Side-chain replacements in a minibinder against ribosomal protein eL18

The site considered here, on the archaeal large ribosomal subunit protein eL18, sets exposed valine, leucine and tyrosine side chains among acidic residues, lysines and serines. A binder that covers such a surface must accommodate nonpolar groups, charges of both signs and hydrogen-bonding groups that would otherwise face water. All structures and outcomes described here come from computation, not from measurement.

Target sequence: MGVNEKDKREKLALEMKKAAVENDSRFWGDIAKRIRKSKDNLAEVNIGKISRFAATDDTVVVPGVVLGSGRIEEPVKVAALYFSKSARSKIEEAGGKAMTLEELMKENSKGTKVKIIG

Starting design, a helical minibinder of 91 residues: NSEKEEEEEELNYFSIRFSKSIKRLVKAIKSGKSDLEDIIEKLENAIEFASSIADLLKQLGKDEASKAFKDVAELLKEALEALEEAKKKSQ

Structure prediction before any mutation:
């Protein structure tokens, strides 16, 4: 039996909240809360906005989807729920990394010096 | 397998978001209160969703549906070009 997108997102949010409590991270607790919201309230952020907001080697979290409009020429680590194919390609071509929220939380359990867009 | 399940879940997400992006775009146009840059941004988002749906459908082997969404994305790009031209003429 397949799991629909809403159920999977809610399970992820619960797992992230548990990890945030274990790591004493208000940052990840807030992100978990944001991704549990209805789809209408999830962030939709284009790479052009990420490029204007973030500096080289910054780490950014988008609590929602990253889309591929615009340009990004500097390496930025971006974590989100979803990436359009164009967004992922452009981030990687610039030397950055498109990653899951879980992957970033494992690398940075406190969320130190992570910027939020959206 | 798990890759196909993730692509189908992503397709469902992008399909729902596309539908809502079109509704938001139509609402912004009908209200008359949104400036041209806001409408352009909403249109850019709709194009990105349509293109992503087309790519996912092709990966799933649904070529006819993929082509339909490519055609939708192209129509939206034509509208975007017209709006950008209108913005340029207002200067």
């Amino acid at each position: 039996m397949g799991v629909n997108e809403k159920d999977k997102r809610e399970k992820l949010a619960l797992e992230m909240k548990k990890a945030a409590v274990e790591n004493d991270s208000r940052f990840w607790g807030d992100i978990a809360k944001r991704i549990r919201k209805s789809k209408d309230n999830l962030a939709e952020v284009n790479i052009g906005k990420i490029s204007r907001f973030a500096a080289t080697d910054d780490t950014v979290v988008v609590p929602g989807v990253v889309l591929g409009s615009g340009r990004i020429e500097e390496p930025v680590k971006v974590a989100a729920l979803y990436f359009s194919k164009s967004a992922r390609s452009k981030i990687e071509e610039a030397g950055g990394k498109a990653m899951t929220l879980e992957e970033l939380m494992k690398e940075n359990s406190k969320g130190t010096k992570v910027k939020i867009i959206g | 397998n798990s890759e196909k399940e993730e692509e189908e879940e992503e397709l469902n997400y992008f399909s729902i978001r596309f539908s809502k992006s079109i509704k938001r775009l139509v609402k912004a146009i009908k209200s008359g209160k949104s400036d041209l840059e806001d409408i352009i941004e909403k249109l850019e988002n709709a194009i990105e969703f349509a293109s992503s749906i087309a790519d996912l459908l092709k990966q799933l082997g649904k070529d006819e549906a993929s082509k339909a969404f490519k055609d939708v994305a192209e129509l939206l790009k034509e509208a975007l070009e017209a709006l950008e031209e209108a913005k340029k003429k207002s200067q």

The binder meets the target with helices 1 and 2. Every replacement is in the binder, and each variant is made from and compared with the baseline, the best design up to that point.

(1) Arg24→Leu replaces a helix 1 arginine that forms a salt bridge with target Glu44. Predicted affinity falls, and the starting design remains the baseline. The variant cannot be placed reliably on the target, so its contacts are unknown. A likely cause is that leucine offers the glutamate neither a positive charge nor a hydrogen bond.

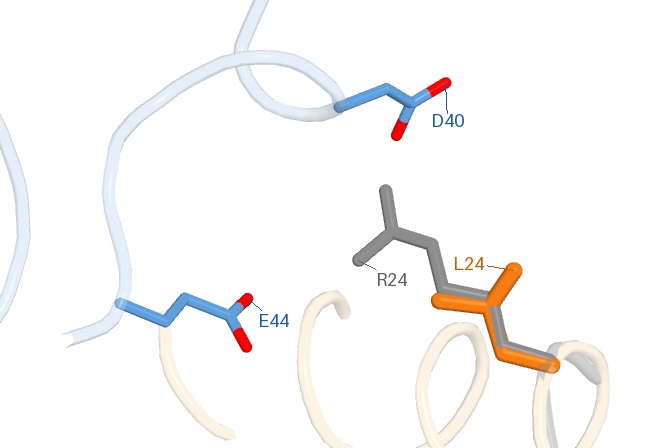
Arg24→Leu beside target Asp40 and Glu44, with the old side chain in gray, the new one in orange and target residues in blue. Only one of the repeated predictions is pictured each time, with dashes for its possible hydrogen bonds; a bond that most other predictions lack is treated as absent in the text.

(2) Lys20→Leu + Glu48→Asp alters both helices. Lys20, in helix 1, lies against target Asp40 in a salt bridge. Glu48, in helix 2, touches target Leu67 and Gly68 and hydrogen-bonds to Ser84, Ser86 and the Gly68 backbone. The pair is expected to help and becomes the baseline. Leu20 still touches Asp40, while Asp48 keeps the hydrogen bonds and the Leu67 contact. The shorter acid may hold the same partners with less loss of flexibility, although the effects of the two replacements cannot be separated.

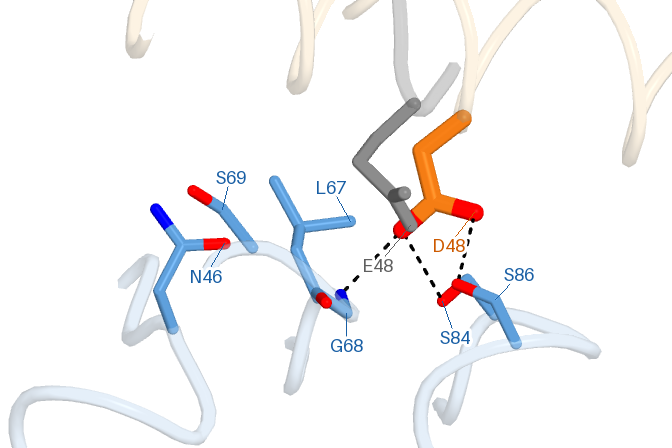
Glu48→Asp with target Leu67, Gly68, Ser84 and Ser86.

(3) Arg17→Leu changes a helix 1 residue that forms a salt bridge with target Glu44 and hydrogen-bonds to the backbone of target Lys39 and Leu42. Predicted affinity falls sharply, and the variant is discarded. No dependable model of the complex emerges. Arginine's guanidinium group can engage a carboxylate and backbone carbonyls at once, and leucine's inability to do either probably explains the loss.

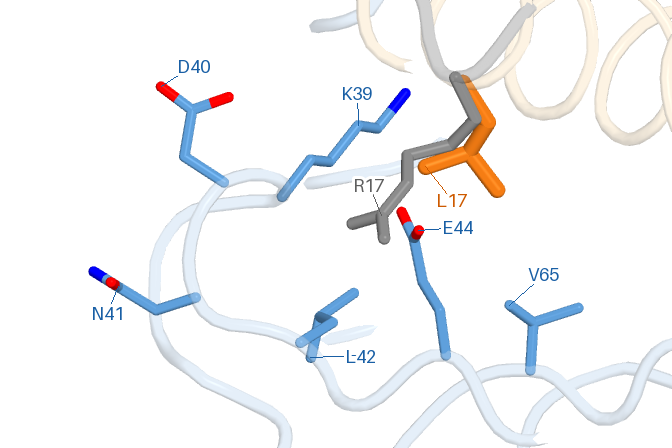
Arg17→Leu among target Lys39, Leu42, Glu44 and Val65.

(4) Glu9→Ile replaces a helix 1 glutamate that, in the current baseline, sits near the similarly charged target Asp7. Predicted affinity rises, and Ile9 is carried forward. It rests against target Glu5 and Lys8. Binder Tyr13 also gains contact with that glutamate, while binder Asp48 loses its hydrogen bond to target Ser86. The gain plausibly comes from relieving repulsion and covering the aliphatic stems of the target's charged side chains.

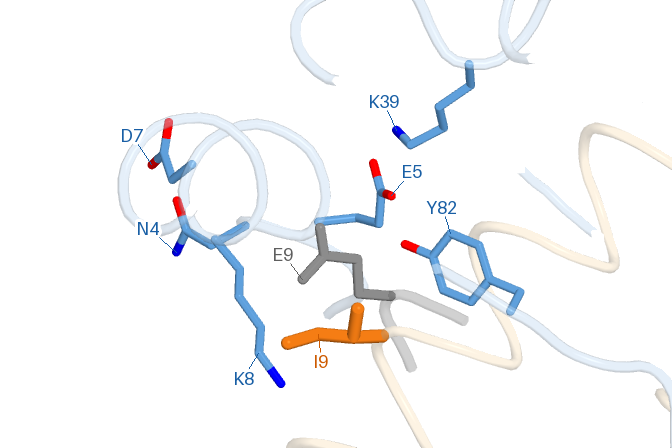
Glu9→Ile near target Glu5, Asp7 and Lys8.

(5) Tyr13→Ile exchanges a helix 1 ring that touches target Glu5, Lys39, Val65 and Tyr82 for a branched aliphatic group. The replacement is expected to help and joins the baseline. Ile13 keeps these contacts except Val65, and binder Arg17 now lies against target Glu44. The contacts do not clearly explain the gain, but the tyrosine hydroxyl may be costly to bury here.

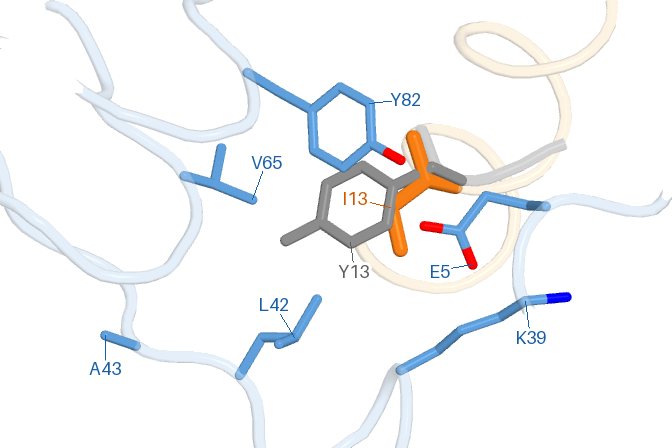
Tyr13→Ile with target Glu5, Lys39, Val65 and Tyr82.

(6) Ile13→Phe + Phe49→Ile adds a ring to helix 1 and removes one from helix 2. Ile13 touches target Glu5, Lys39 and Tyr82, and Phe49 touches target Glu44 and Leu67. Predicted affinity rises, so both replacements are kept. Phe13 contacts target Glu5, Leu42, Val65 and Tyr82, while Ile49 retains only Leu67. Binder Phe14 gains target Val65, binder Asn12 moves its hydrogen bond from target Lys39 to the Glu5 backbone, and binder Arg17 loses its hydrogen bond to the target Asp40 backbone and its packing against Glu44. Phenylalanine may fill the nonpolar patch without burying a hydroxyl, but Ile49 could also account for the gain.

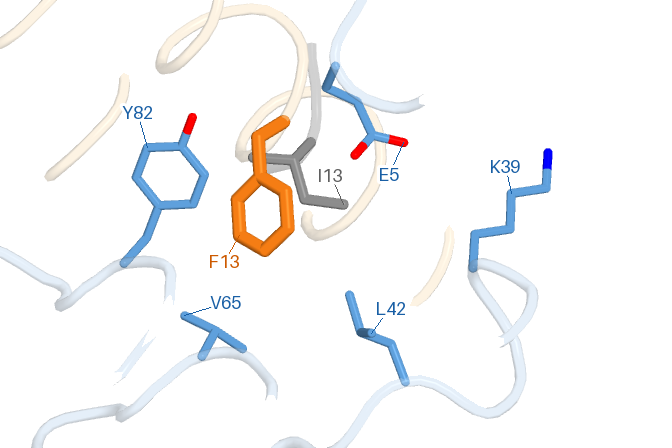
Ile13→Phe with target Glu5, Leu42, Val65 and Tyr82.

(7) Leu20→Glu puts an acid where leucine now leans on target Lys39. This is expected to hurt, and Leu20 stays. Glu20 lies against target Asp40, and binder Asn12 and Ile16 lose, respectively, a hydrogen bond and a contact with target Glu5. Repulsion between the neighboring carboxylates is the likely reason.

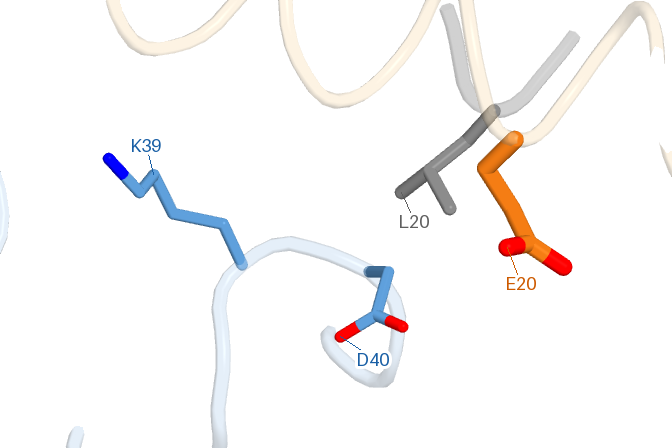
Leu20→Glu beside target Lys39 and Asp40.

(8) Asn12→Glu + Ser51→Asp introduces two acids. Asn12, in helix 1, touches target Glu5 and hydrogen-bonds to its backbone, whereas Ser51, in helix 2, has no consistent partner. Predicted affinity is essentially unchanged, and the baseline stands. Glu12 reproduces the asparagine's contacts and Asp51 remains unengaged, although binder Ile16 loses target Glu5. The preserved backbone bond may explain the tolerance.

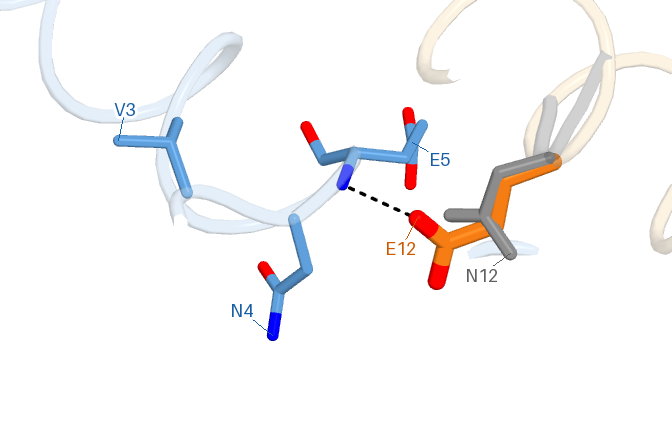
Asn12→Glu with target Val3, Asn4 and Glu5.

(9) Asn12→Glu alone replaces the same partner of target Glu5, with Ser51 left in place. Predicted affinity again holds level, and the variant is not adopted. Glu12 keeps the backbone hydrogen bond. Binder Leu20 gains target Asp40, while binder Phe13 and Ile16 lose target Leu42 and Glu5, respectively. This suggests that the replacements in variant 8 are each close to neutral and do not simply cancel.

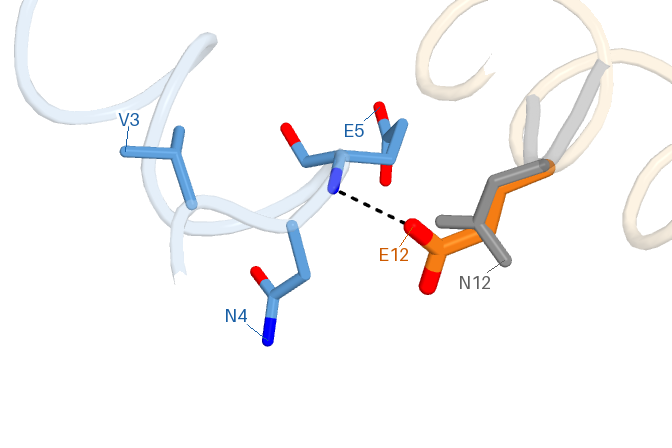
Asn12→Glu as a single replacement, near target Val3, Asn4 and Glu5.

(10) Glu10→Gly + Phe13→Ile changes two helix 1 residues that rest on target Tyr82, with Phe13 also touching target Glu5, Leu42 and Val65. Predicted affinity falls steeply, and neither is retained. Gly10 makes no lasting contact, Ile13 reaches only target Lys39 and Tyr82, and contacts shift at binder Asn12, Ile16 and Leu20. Reduced coverage of the nonpolar patch and glycine's tendency to loosen helices may both contribute. Isoleucine is favorable in variant 5, against a different baseline, which cautions against blaming it alone.

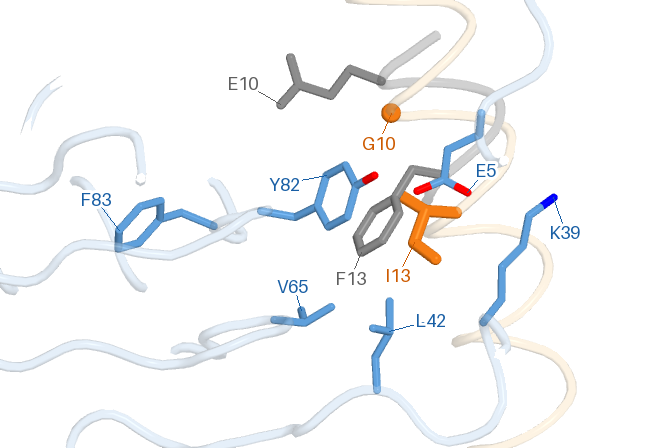
Glu10→Gly + Phe13→Ile with target Glu5, Lys39, Leu42, Val65 and Tyr82.

(11) In Glu10→Met + Arg17→Asn, the original glutamate touches target Tyr82, and the arginine links target Glu44 and the Lys39 backbone. The combination is expected to hurt and is set aside. Met10 still touches Tyr82, and Asn17 hydrogen-bonds to Glu44, but the salt bridge and backbone bond are gone. A short, neutral amide is probably an incomplete substitute for arginine, consistent with variant 3, though Met10 may share responsibility.

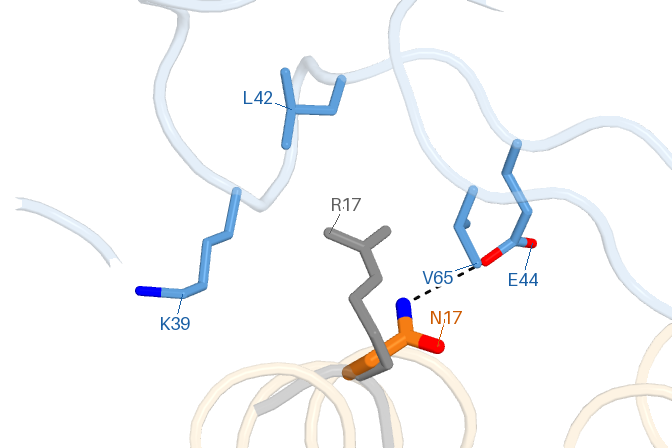
Arg17→Asn with target Lys39, Leu42, Glu44 and Val65.

(12) Glu8→Tyr + Leu20→Lys replaces a helix 1 glutamate that grazes target Val3 and the leucine that touches target Lys39. Predicted affinity falls, leaving the baseline as it is. Tyr8 finds no stable partner. Lys20 touches target Asp40 and hydrogen-bonds to its backbone without recovering the starting design's salt bridge, while binder Asn12 turns from target Glu5 to Lys39. Together with variants 2 and 7, this suggests that leucine suits position 20 better than either charge, although the lysine's effect is not isolated.

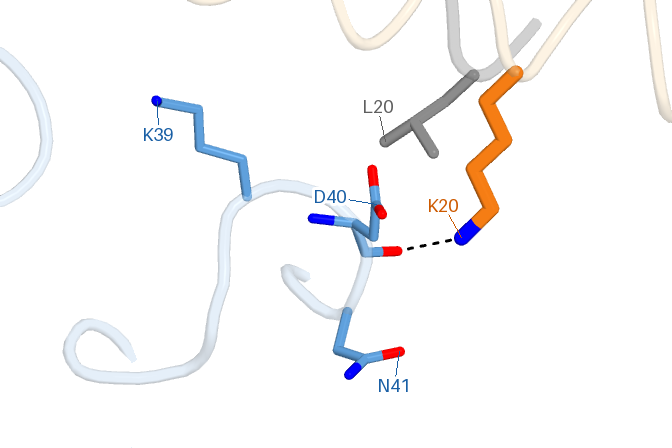
Leu20→Lys beside target Lys39, Asp40 and Asn41.

(13) Glu10→Lys + Phe14→Tyr reverses a charge next to target Tyr82 and adds a hydroxyl to a helix 1 ring that touches target Val65, Tyr82 and Ser84. The pair is expected to hurt and is dropped. Lys10 still meets Tyr82. Tyr14 keeps Val65 and hydrogen-bonds to the target Phe83 backbone but leaves Tyr82 and Ser84, and binder Asn12 and Ile16 disengage from target Glu5. The new bond may not repay the lost packing, or the charge reversal may itself be unfavorable.

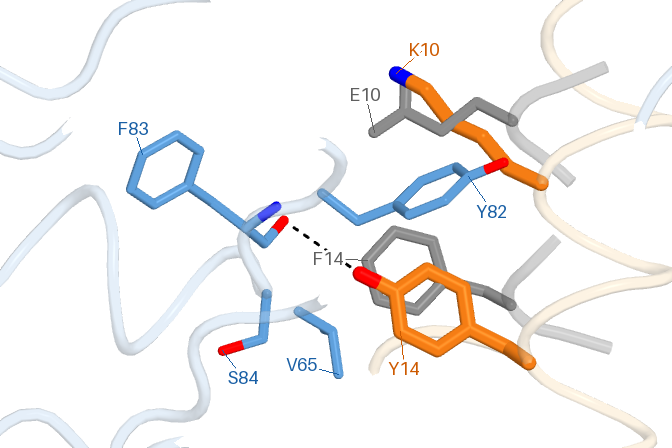
Glu10→Lys + Phe14→Tyr with target Val65, Tyr82, Phe83 and Ser84.

(14) Glu6→Lys + Asn45→Ser changes a helix 1 residue in marginal contact with target Lys8 and a helix 2 residue that hydrogen-bonds to target Asn46 and touches Leu67. Predicted affinity falls, and the baseline is retained. Lys6 has no persistent contact, and Ser45 only brushes target Glu44, Asn46 and Leu67. Binder Glu41 also loses its hydrogen bond to Asn46, and binder Arg24 its salt bridge with target Glu44. Serine is probably too short for the asparagine's role, though an effect of Lys6 cannot be excluded.

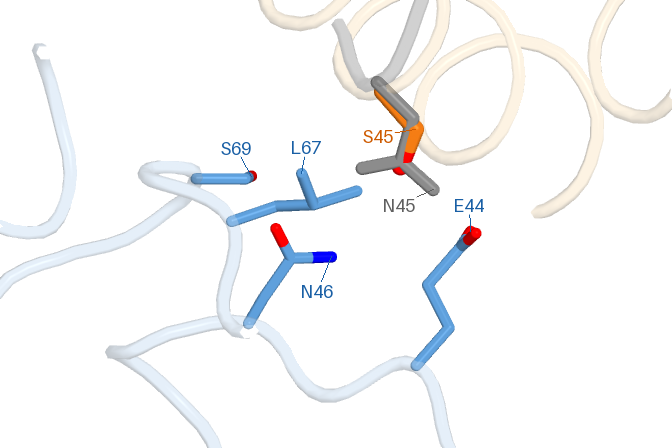
Asn45→Ser with target Glu44, Asn46, Leu67 and Ser69.

(15) Lys87→Tyr alters a helix 3 residue with no regular partner on the target. Predicted affinity stays about the same, and the replacement is not kept. Tyr87 is equally unengaged, presumably because it lies too far from the interface to matter.

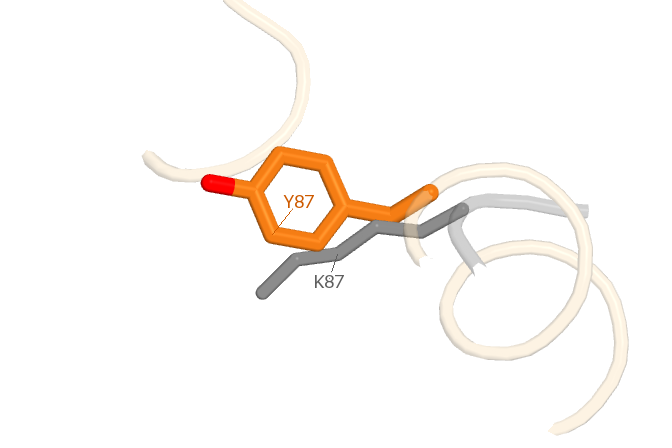
Lys87→Tyr, with no target residue close enough to be drawn.

(16) Asn12→Gln lengthens the amide that touches target Glu5 and bonds to its backbone. It is expected neither to help nor to hurt, so Asn12 remains. Gln12 preserves the hydrogen bond and rests against target Asn4, with the same shifts elsewhere as in variant 9. The position appears to have room for an extra methylene group.

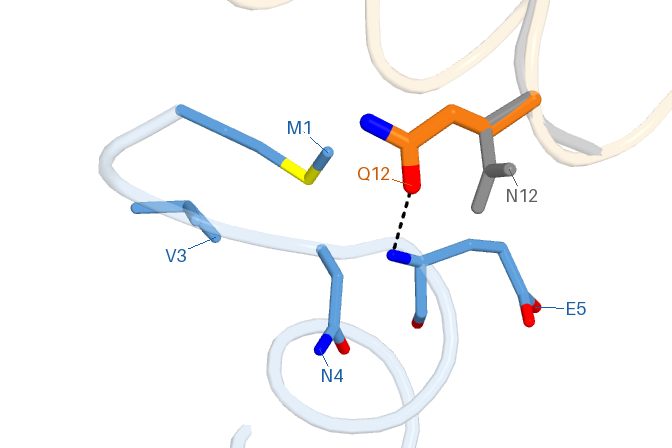
Asn12→Gln near target Met1, Val3, Asn4 and Glu5.

(17) Asn12→His places an imidazole ring at the same contact with target Glu5. Predicted affinity shows no clear change, and the baseline stands. His12 maintains the backbone hydrogen bond and touches both target Asn4 and Glu5. Every side chain tried here makes that bond, which may be why they behave alike.

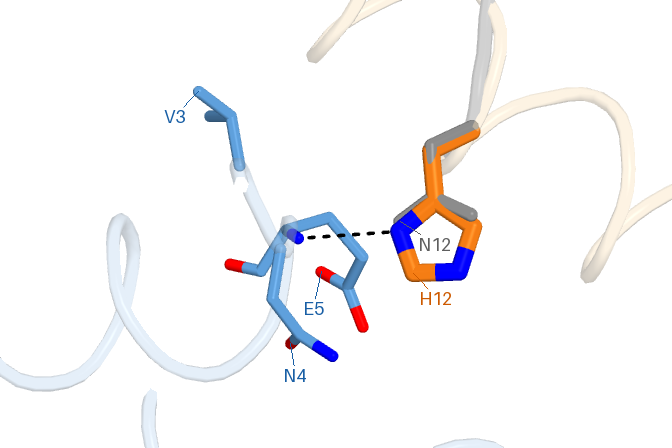
Asn12→His near target Val3, Asn4 and Glu5.

The best design overall is variant 6, which carries Glu9→Ile + Tyr13→Phe + Lys20→Leu + Glu48→Asp + Phe49→Ile. Its predicted affinity is far above that of the starting design, and its interface is modelled with confidence.

Final sequence: NSEKEEEEIELNFFSIRFSLSIKRLVKAIKSGKSDLEDIIEKLENAIDIASSIADLLKQLGKDEASKAFKDVAELLKEALEALEEAKKKSQ

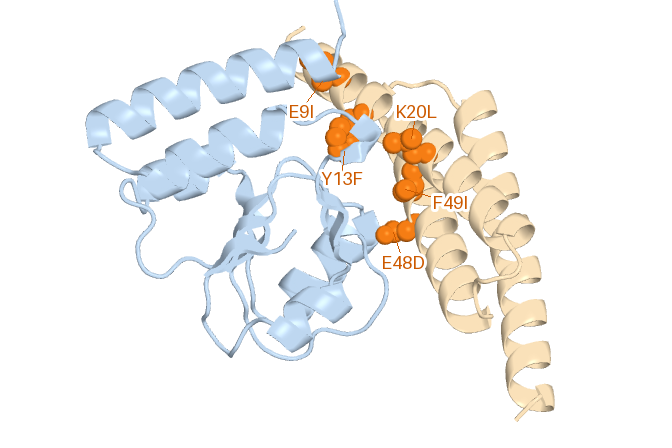
The final complex, with the target in pale blue, the binder in pale orange and the side chains that differ from the start as orange spheres.

The predictions favor a binder whose helix 1 combines a nonpolar face with arginine anchors. Phe13 and Phe14 cover the patch around target Val65 and Tyr82, while Ile9, Ile16 and Leu20 lie along the charged side chains of target Glu5, Lys8 and Lys39. Binder Arg17 and Arg24 each pair with target Glu44 and hydrogen-bond to the nearby backbone, a role that appears to need both length and positive charge.

On helix 2, the favored design has Asn45 bonded to target Asn46, a short acid at position 48 bonded to target Gly68 and Ser84, and Ile49 on target Leu67, although these positions are varied only in pairs. Binder Asp55 adds an untested salt bridge with target Lys85. Elsewhere, position 12 accepts several hydrogen-bonding side chains, and positions 51 and 87 tolerate the replacements tried.

The predictions disfavor leucine in place of either arginine, especially Arg17, and acids at positions 9 and 20, near target Asp7 and Asp40. With less certainty, because the evidence comes from paired replacements, they also argue against shortening Asn45, adding a hydroxyl to Phe14, and replacing Glu10, above all with glycine when Phe13 is also made smaller.